Student: How does a binder hold on to a surface where greasy side chains lie among charged ones, spread over both helices and strands? That is the problem posed by this site on a plasmid stabilization system protein from Bacteroidota.

The target sequence is: MEIILVWSQLAERQLRSIYDYYYVKASPSVAKKLTNRIVRKVSILEENPLIGQKEELLVDYTEDYRYLVEGNYKIVYWIQKQTITIAAIFDCRQNPVEMKNIT

The starting binder, a nanobody, is: QVQLQESGGGLVQPGGSLRLSCAASGFSLDTHIMSWVRQAPGEGREWVSSIIAFIDYTFYAKSVKGRFTIARDNVKNTLYLLMDSLKSDDTAVYYCAKGRNLGLSAYGSWGQGTQVTVSS

A model of the two together, with the target as the first chain:
Amino acid sequence: MEIILVWSQLAERQLRSIYDYYYVKASPSVAKKLTNRIVRKVSILEENPLIGQKEELLVDYTEDYRYLVEGNYKIVYWIQKQTITIAAIFDCRQNPVEMKNIT
Amino acid sequence: QVQLQESGGGLVQPGGSLRLSCAASGFSLDTHIMSWVRQAPGEGREWVSSIIAFIDYTFYAKSVKGRFTIARDNVKNTLYLLMDSLKSDDTAVYYCAKGRNLGLSAYGSWGQGTQVTVSS
């Protein structure tokens, strides 16, 4: 049975924004390496959908929101049957109120 | 306007090869996750492959890994699917799509598709 991994438009834009930030701040090589690590962490969900921790800031929502951490980034996702949706990618030091805007 | 136009399908024998193309307009392939999705007659859509172009990160469904290669040409703004060792099970209409969202309808988000038929 194959897990279907879906990226929301917000998560896609956030991944690109992280890449662009480090492209300028550090180098293209650093930007690529960091974003590759994030994507590899996300790909773990295809084998282990429930590995992430429940997201307490989103517990009031219908969906089962969970997260993984890679470096300074929190990868928020939710699960419905065989589908995993990557909802957002936030800096861990970010204001929690802003994270609730993804819904 | 965002538009996607698939081409390159056809009739091929088992073990054969094809290269599908998807010309994109209205956006740059380099800024998005791009995917190939296929639909066999009477079946739901099946995700085939995706690419995150700006980091050259590729993904493949287990059914096509090792046989298919996703690629792109940013100058031509064109996505490709290089299909080798084709099997009858690969017979389907192939669509390219912006994003990796398999829940999208066929409202034109997928273009019209290109038919691949593998038969002896």

Tutor: It has to cover the nonpolar patches without leaving charges buried and unpaired. Every structure and binding outcome here comes from computation, not from measurement. Residues are numbered sequentially along each chain, without an antibody numbering scheme. Each trial edits the current lead, which is at first the starting design.

Student: Binder I55, in CDR2, rests against target Y19, K32, T35 and N36. Could I55Y cost the binder some of its grip?

Tutor: Yes, the predicted grip loosens, and I55 stays. No reliable pose emerges, so I can only infer that a tyrosine ring fits poorly among these helical residues.

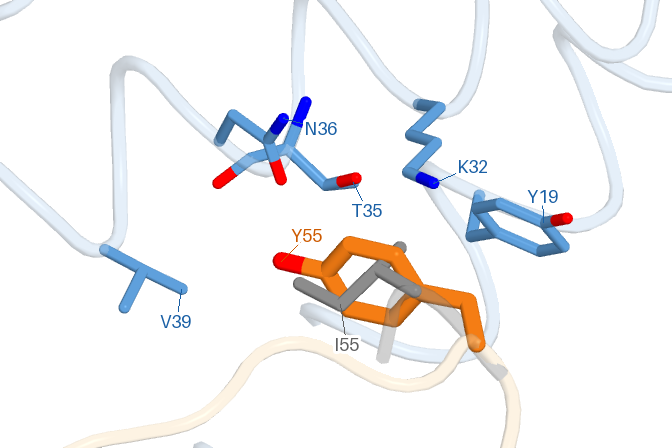
I55Y beside target Y19, K32, T35, N36 and V39, with the old side chain gray, the new one orange and target residues blue. Here and below, any dashes link polar atoms that lie close in one sampled model; the description keeps to bonds found in a majority of the models.

Student: With I55W in that same niche, is binding preserved, improved or reduced?

Tutor: Greatly reduced, in the prediction, with no trustworthy placement of the binder. Tryptophan is bulkier still, which suggests that room is limited.

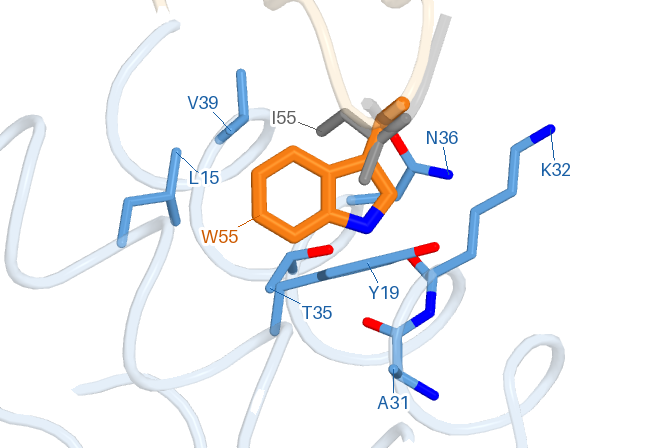
I55W laid onto the earlier design's pose, near target Y19, K32, T35 and N36.

Student: Binder I33, in CDR1, touches target W7 and E12, while D56, in CDR2, forms a salt bridge with target K32. What would you anticipate from I33L/D56F?

Tutor: A steep decline in predicted binding, and an uncertain pose. Phenylalanine cannot form the salt bridge, and leucine branches differently from isoleucine, but either edit could be responsible.

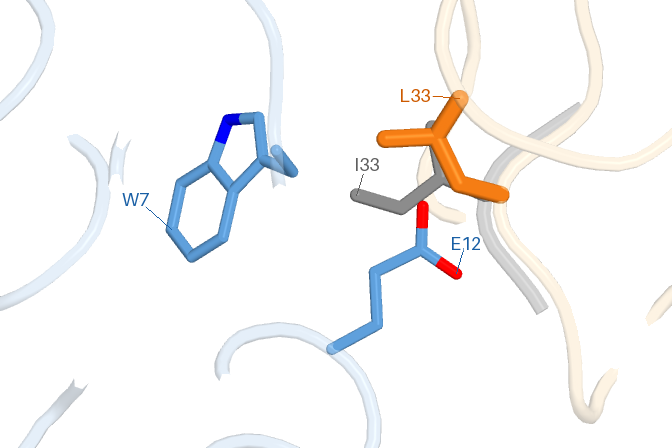
I33L beside target W7 and E12.

Student: Binder Y57, in CDR2, lies against target V39 and R40. Would Y57W bind any differently from the current lead?

Tutor: Yes, it is predicted to bind far more weakly. The larger ring may be hard to seat on this helix, though there is no dependable pose to confirm that.

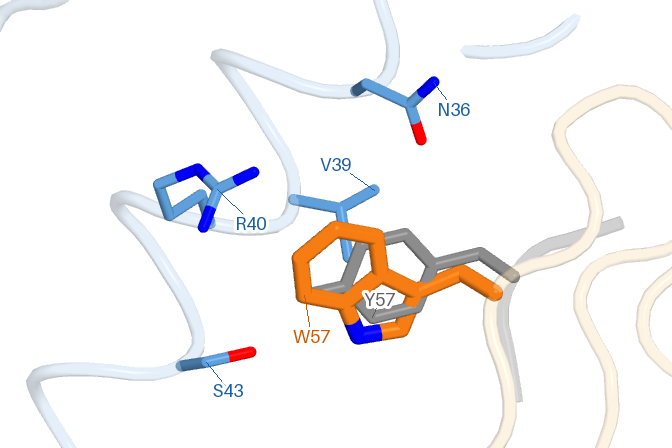
Y57W beside target N36, V39, R40 and S43.

Student: I55F/F59N changes both the isoleucine by target Y19 and a CDR2 phenylalanine that touches target V39. Could the pair loosen the grip?

Tutor: Yes, the computed grip loosens sharply, and the pose is unresolved. Another ring at binder position 55 may crowd the site, or asparagine may give up a useful nonpolar contact. The starting design remains the current lead.

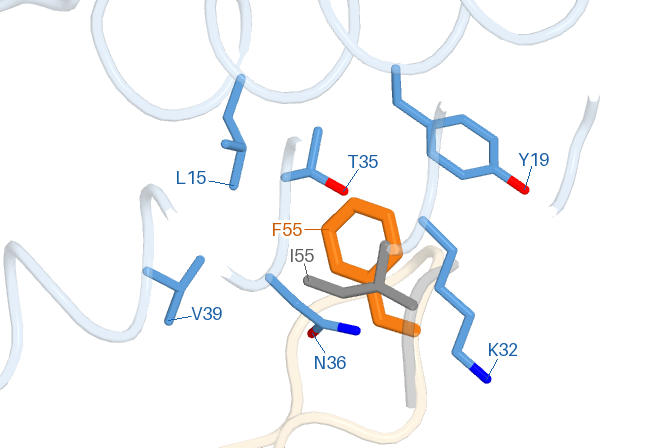
I55F laid onto the earlier design's pose, near target Y19, K32, T35, N36 and V39.

Student: Binder G103, in CDR3, makes no consistent contact with the target. Does G103Y preserve, improve or reduce binding?

Tutor: It improves predicted binding greatly, and this variant becomes the current lead. The tyrosine has no consistent target contact either, so contacts do not explain the gain. Glycine is unusually flexible, and replacing it might steady the loop, but that is conjecture.

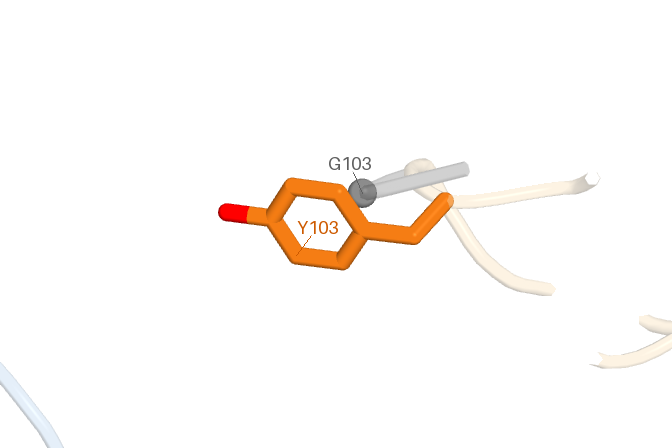
G103Y, with no target residue near enough to be drawn.

Student: Binder R100, in CDR3, lies against target L5 and W7, hydrogen bonds to both their backbones, and forms a salt bridge with target E46. What would you expect from R100I?

Tutor: A decline in modelled binding, so R100 stays. Isoleucine touches target V6 and W7, but the hydrogen bonds and salt bridge disappear. Nonpolar contact alone seems a poor substitute for arginine's polar links.

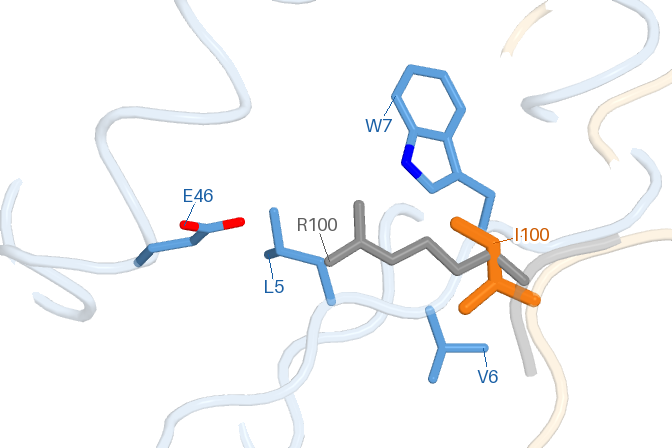
R100I beside target L5, V6, W7 and E46.

Student: Binder D56 still pairs with target K32. Would D56R change how well the current lead binds?

Tutor: Yes, predicted binding is far weaker. The arginine puts a positive charge near target K32, and binder R100 also loses its packing against target W7. Turning attraction into repulsion is the likely cause.

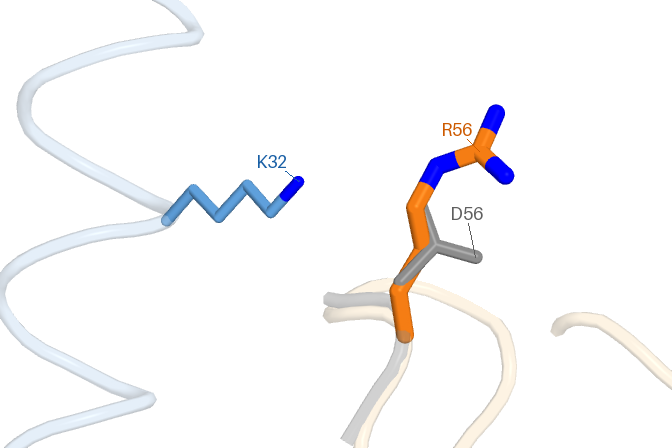
D56R beside target K32.

Student: Binder I55 also touches that lysine, along with target Y19, T35 and N36. Could I55D cost some grip?

Tutor: Yes, a great deal of the predicted grip goes, and the binder cannot be placed with confidence. Aspartate probably sacrifices nonpolar packing and brings a charge that is costly to take out of water.

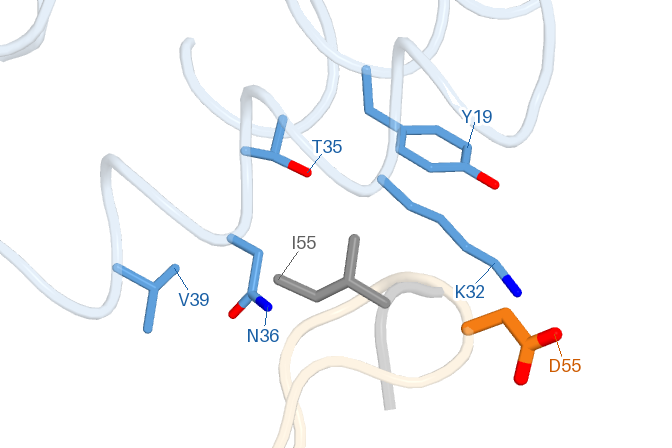
I55D beside target Y19, K32, T35, N36 and V39.

Student: I55E puts a longer acid among the same neighbours. Is binding preserved, improved or reduced?

Tutor: Heavily reduced, as computed, again without a reliable pose. Even with a lysine nearby and extra reach, a carboxylate appears unable to replace isoleucine's hydrocarbon surface.

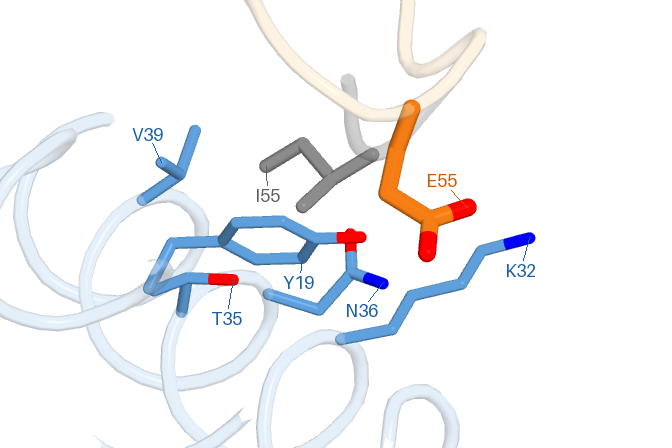
I55E laid onto the earlier design's pose, near target Y19, K32, T35, N36 and V39.

Student: Binder F54, in CDR2, nestles against target L15, R16 and Y19, and binder I33 against target W7 and E12. What do you anticipate for I33L/F54L?

Tutor: A large drop in predicted binding, with the pose left uncertain. Both positions stay hydrophobic, so shape may matter. I33L is now part of two losing pairs, but neither isolates its effect.

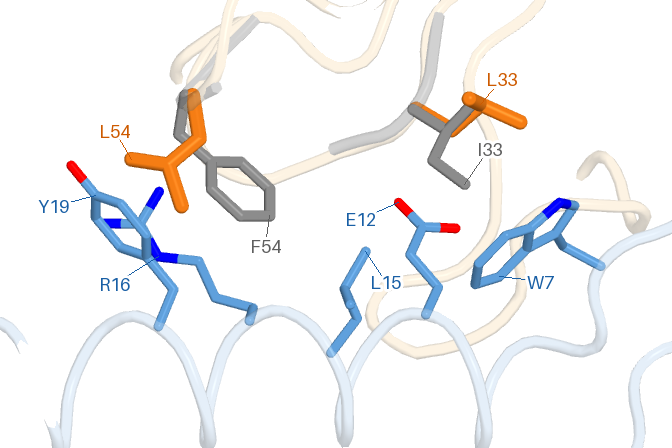
I33L/F54L laid onto the earlier design's pose, near target W7, E12, L15, R16 and Y19.

Student: F54K/Y57L replaces that same phenylalanine and the binder tyrosine that now touches target N36 and V39. Would it bind any differently?

Tutor: Yes, far more weakly by prediction, and no convincing pose appears. Losing two rings may strip away packing, and the lysine could be repelled by target R16. These effects cannot be separated.

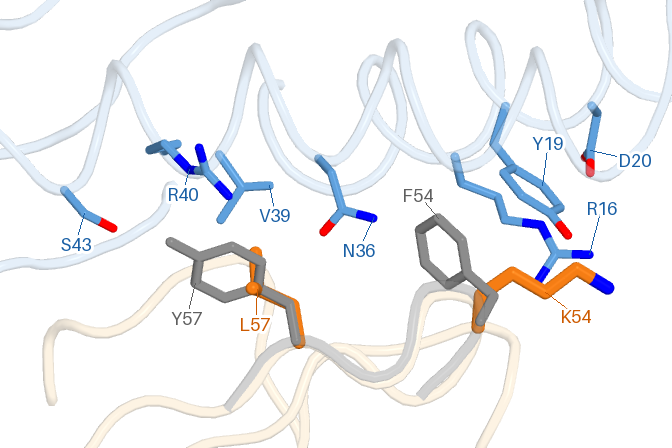
F54K/Y57L laid onto the earlier design's pose, near target R16, Y19, N36 and V39.

Student: Y57S/R100K changes that tyrosine again, plus the binder arginine linked to target L5, W7 and E46. Could this weaken the hold?

Tutor: Yes, the modelled hold weakens. Binder S57 hydrogen bonds to target N36, and binder I55 gains a backbone hydrogen bond with the same residue. The lysine keeps the packing and backbone bonds with target L5 and W7, but lacks the salt bridge to E46. That missing bridge, the missing ring, or both may outweigh the new bonds.

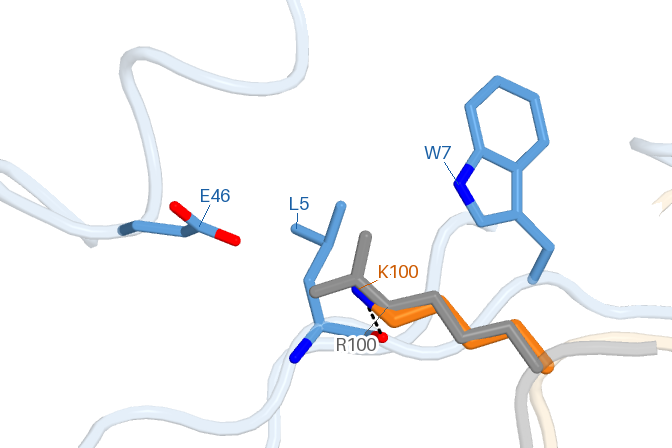
R100K beside target L5, W7 and E46.

Student: Back at binder I33, next to target W7 and E12, is binding preserved, improved or reduced after I33E?

Tutor: Predicted binding is much reduced. There is no dependable pose, but an acid here would plausibly repel target E12 and cover W7 poorly.

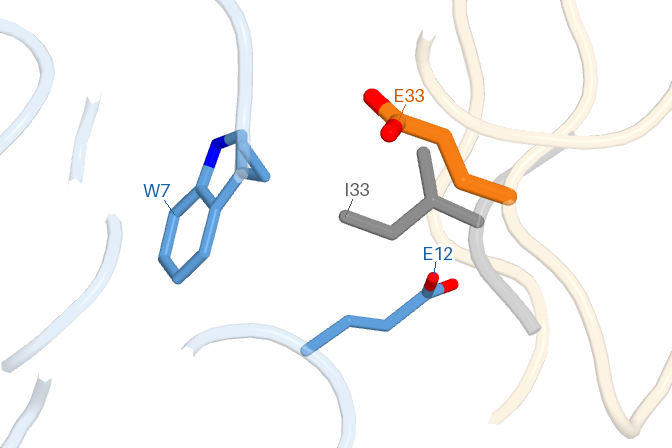
I33E beside target W7 and E12.

Student: Binder Y107, in CDR3, has no lasting contact with the target. What outcome would you expect from Y107W?

Tutor: A decline in computed binding. The tryptophan finds no lasting partner either, so the contacts leave this unexplained. The current lead still carries only G103Y.

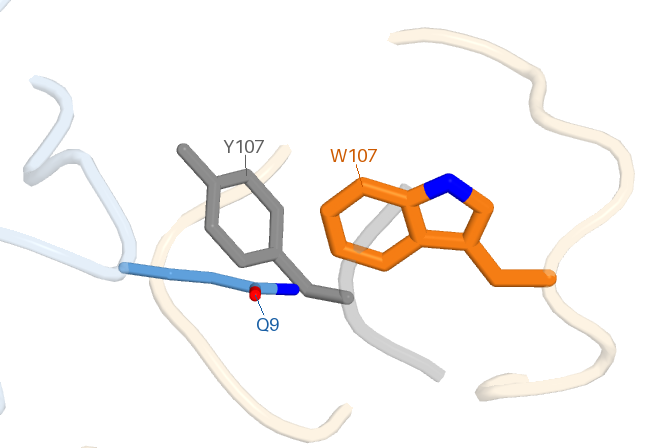
Y107W near target Q9, with the old binder laid onto the new pose.

Student: Binder T31, in CDR1, only grazes target R16. Would T31D make any difference to binding?

Tutor: Yes, it is predicted to bind more strongly, and T31D joins the current lead. The aspartate forms a salt bridge with target R16, and binder H32 gains a hydrogen bond to target E12, although binder D56 loses its bridge to target K32. Giving the arginine an oppositely charged partner probably drives the gain.

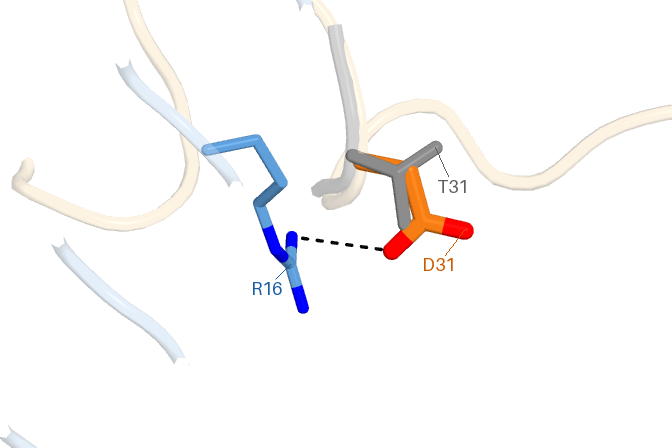
T31D beside target R16.

Student: Binder F54 lies against target L15, R16 and Y19, while L102, in CDR3, just brushes target I4 and V6. Could F54Y/L102I cost some grip?

Tutor: No, the predicted grip tightens, and both edits are carried forward. Binder Y54 touches target R16 and Y19 and hydrogen bonds to the R16 backbone, while binder I102 settles against target I4. Binder D56 regains its bridge to target K32, and binder I55 adds a backbone hydrogen bond with target N36. In exchange, binder D30 and H32 lose hydrogen bonds to target R16 and E12, respectively, and binder I52 loses contact with target L15. The added hydroxyl and closer strand packing may both help, but neither edit can take sole credit.

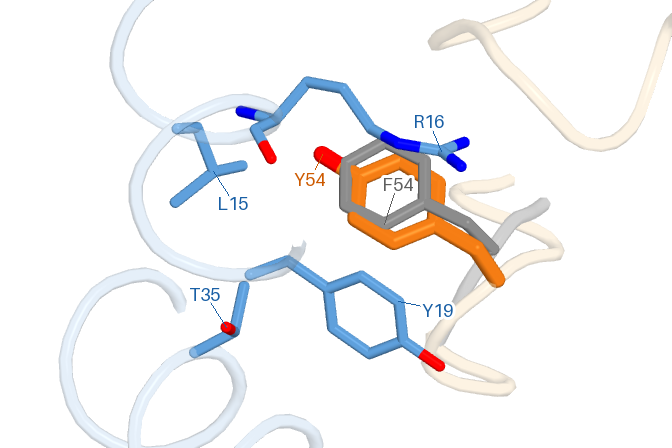
F54Y beside target L15, R16, Y19 and T35.

Student: Binder I33 still sits against target W7 and E12. Does I33Y leave binding preserved, improved or reduced?

Tutor: Greatly reduced in the prediction, so I33 stays. The tyrosine touches target E12 but not W7, and the pose shifts. Binder Y57, I102 and Y103 gain contacts with target R40, W7 and L5, respectively. However, binder R100 loses its packing with target L5 and its backbone bond with W7, and binder D56 no longer packs against target K32. The ring probably pushes the binder out of a better fit.

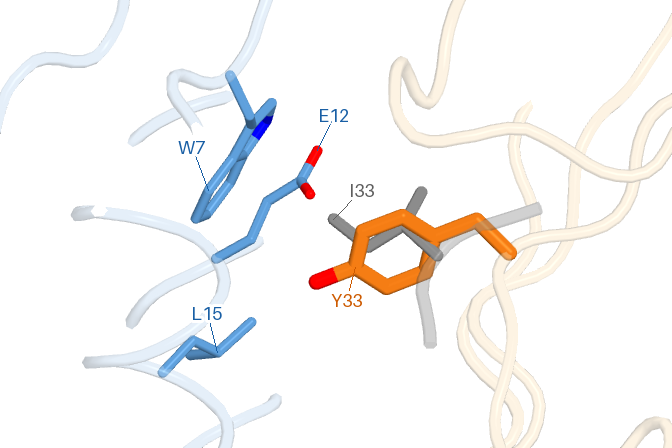
I33Y beside target W7, E12 and L15.

Student: Which design comes out best overall?

Tutor: The one carrying T31D/F54Y/L102I/G103Y, which is predicted to bind far better than the start and has a confidently modelled interface.

Its sequence is: QVQLQESGGGLVQPGGSLRLSCAASGFSLDDHIMSWVRQAPGEGREWVSSIIAYIDYTFYAKSVKGRFTIARDNVKNTLYLLMDSLKSDDTAVYYCAKGRNIYLSAYGSWGQGTQVTVSS

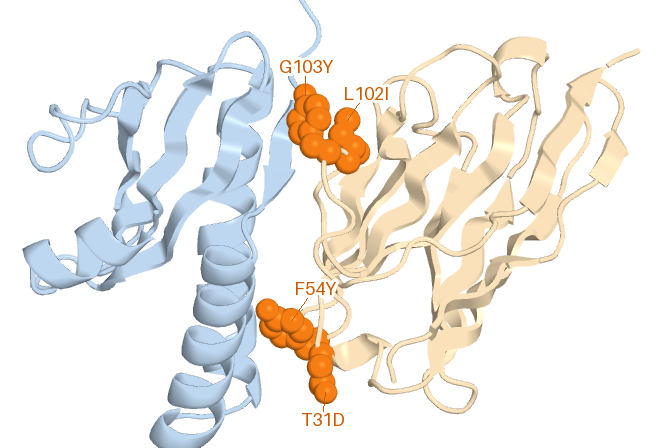
The whole final complex, with the target pale blue, the binder pale orange and side chains that differ from the start as orange spheres.

Student: So what does this target want from a binder?

Tutor: Along the helices, the predictions favor compact, nonpolar isoleucine at binder position 55, with I52, Y57 and F59 covering target V39. They favor a ring at binder position 54, where tyrosine also bonds to the target backbone, and acids at 31 and 56 facing target R16 and K32.

Toward the strands, they favor isoleucine at binder position 33 against target W7, and arginine at 100, which combines backbone hydrogen bonds with a salt bridge to target E46. Binder I102 covers target I4. Tyrosine is strongly favored over glycine at binder position 103. In the final model it touches target I4, V6 and T83 and hydrogen bonds to T83, though its benefit appears before those contacts do.

The predictions argue against rings or acids at binder positions 33 and 55, a positive charge at 56, tryptophan at 57 or 107, and trading the polar links of R100 for nonpolar contact alone.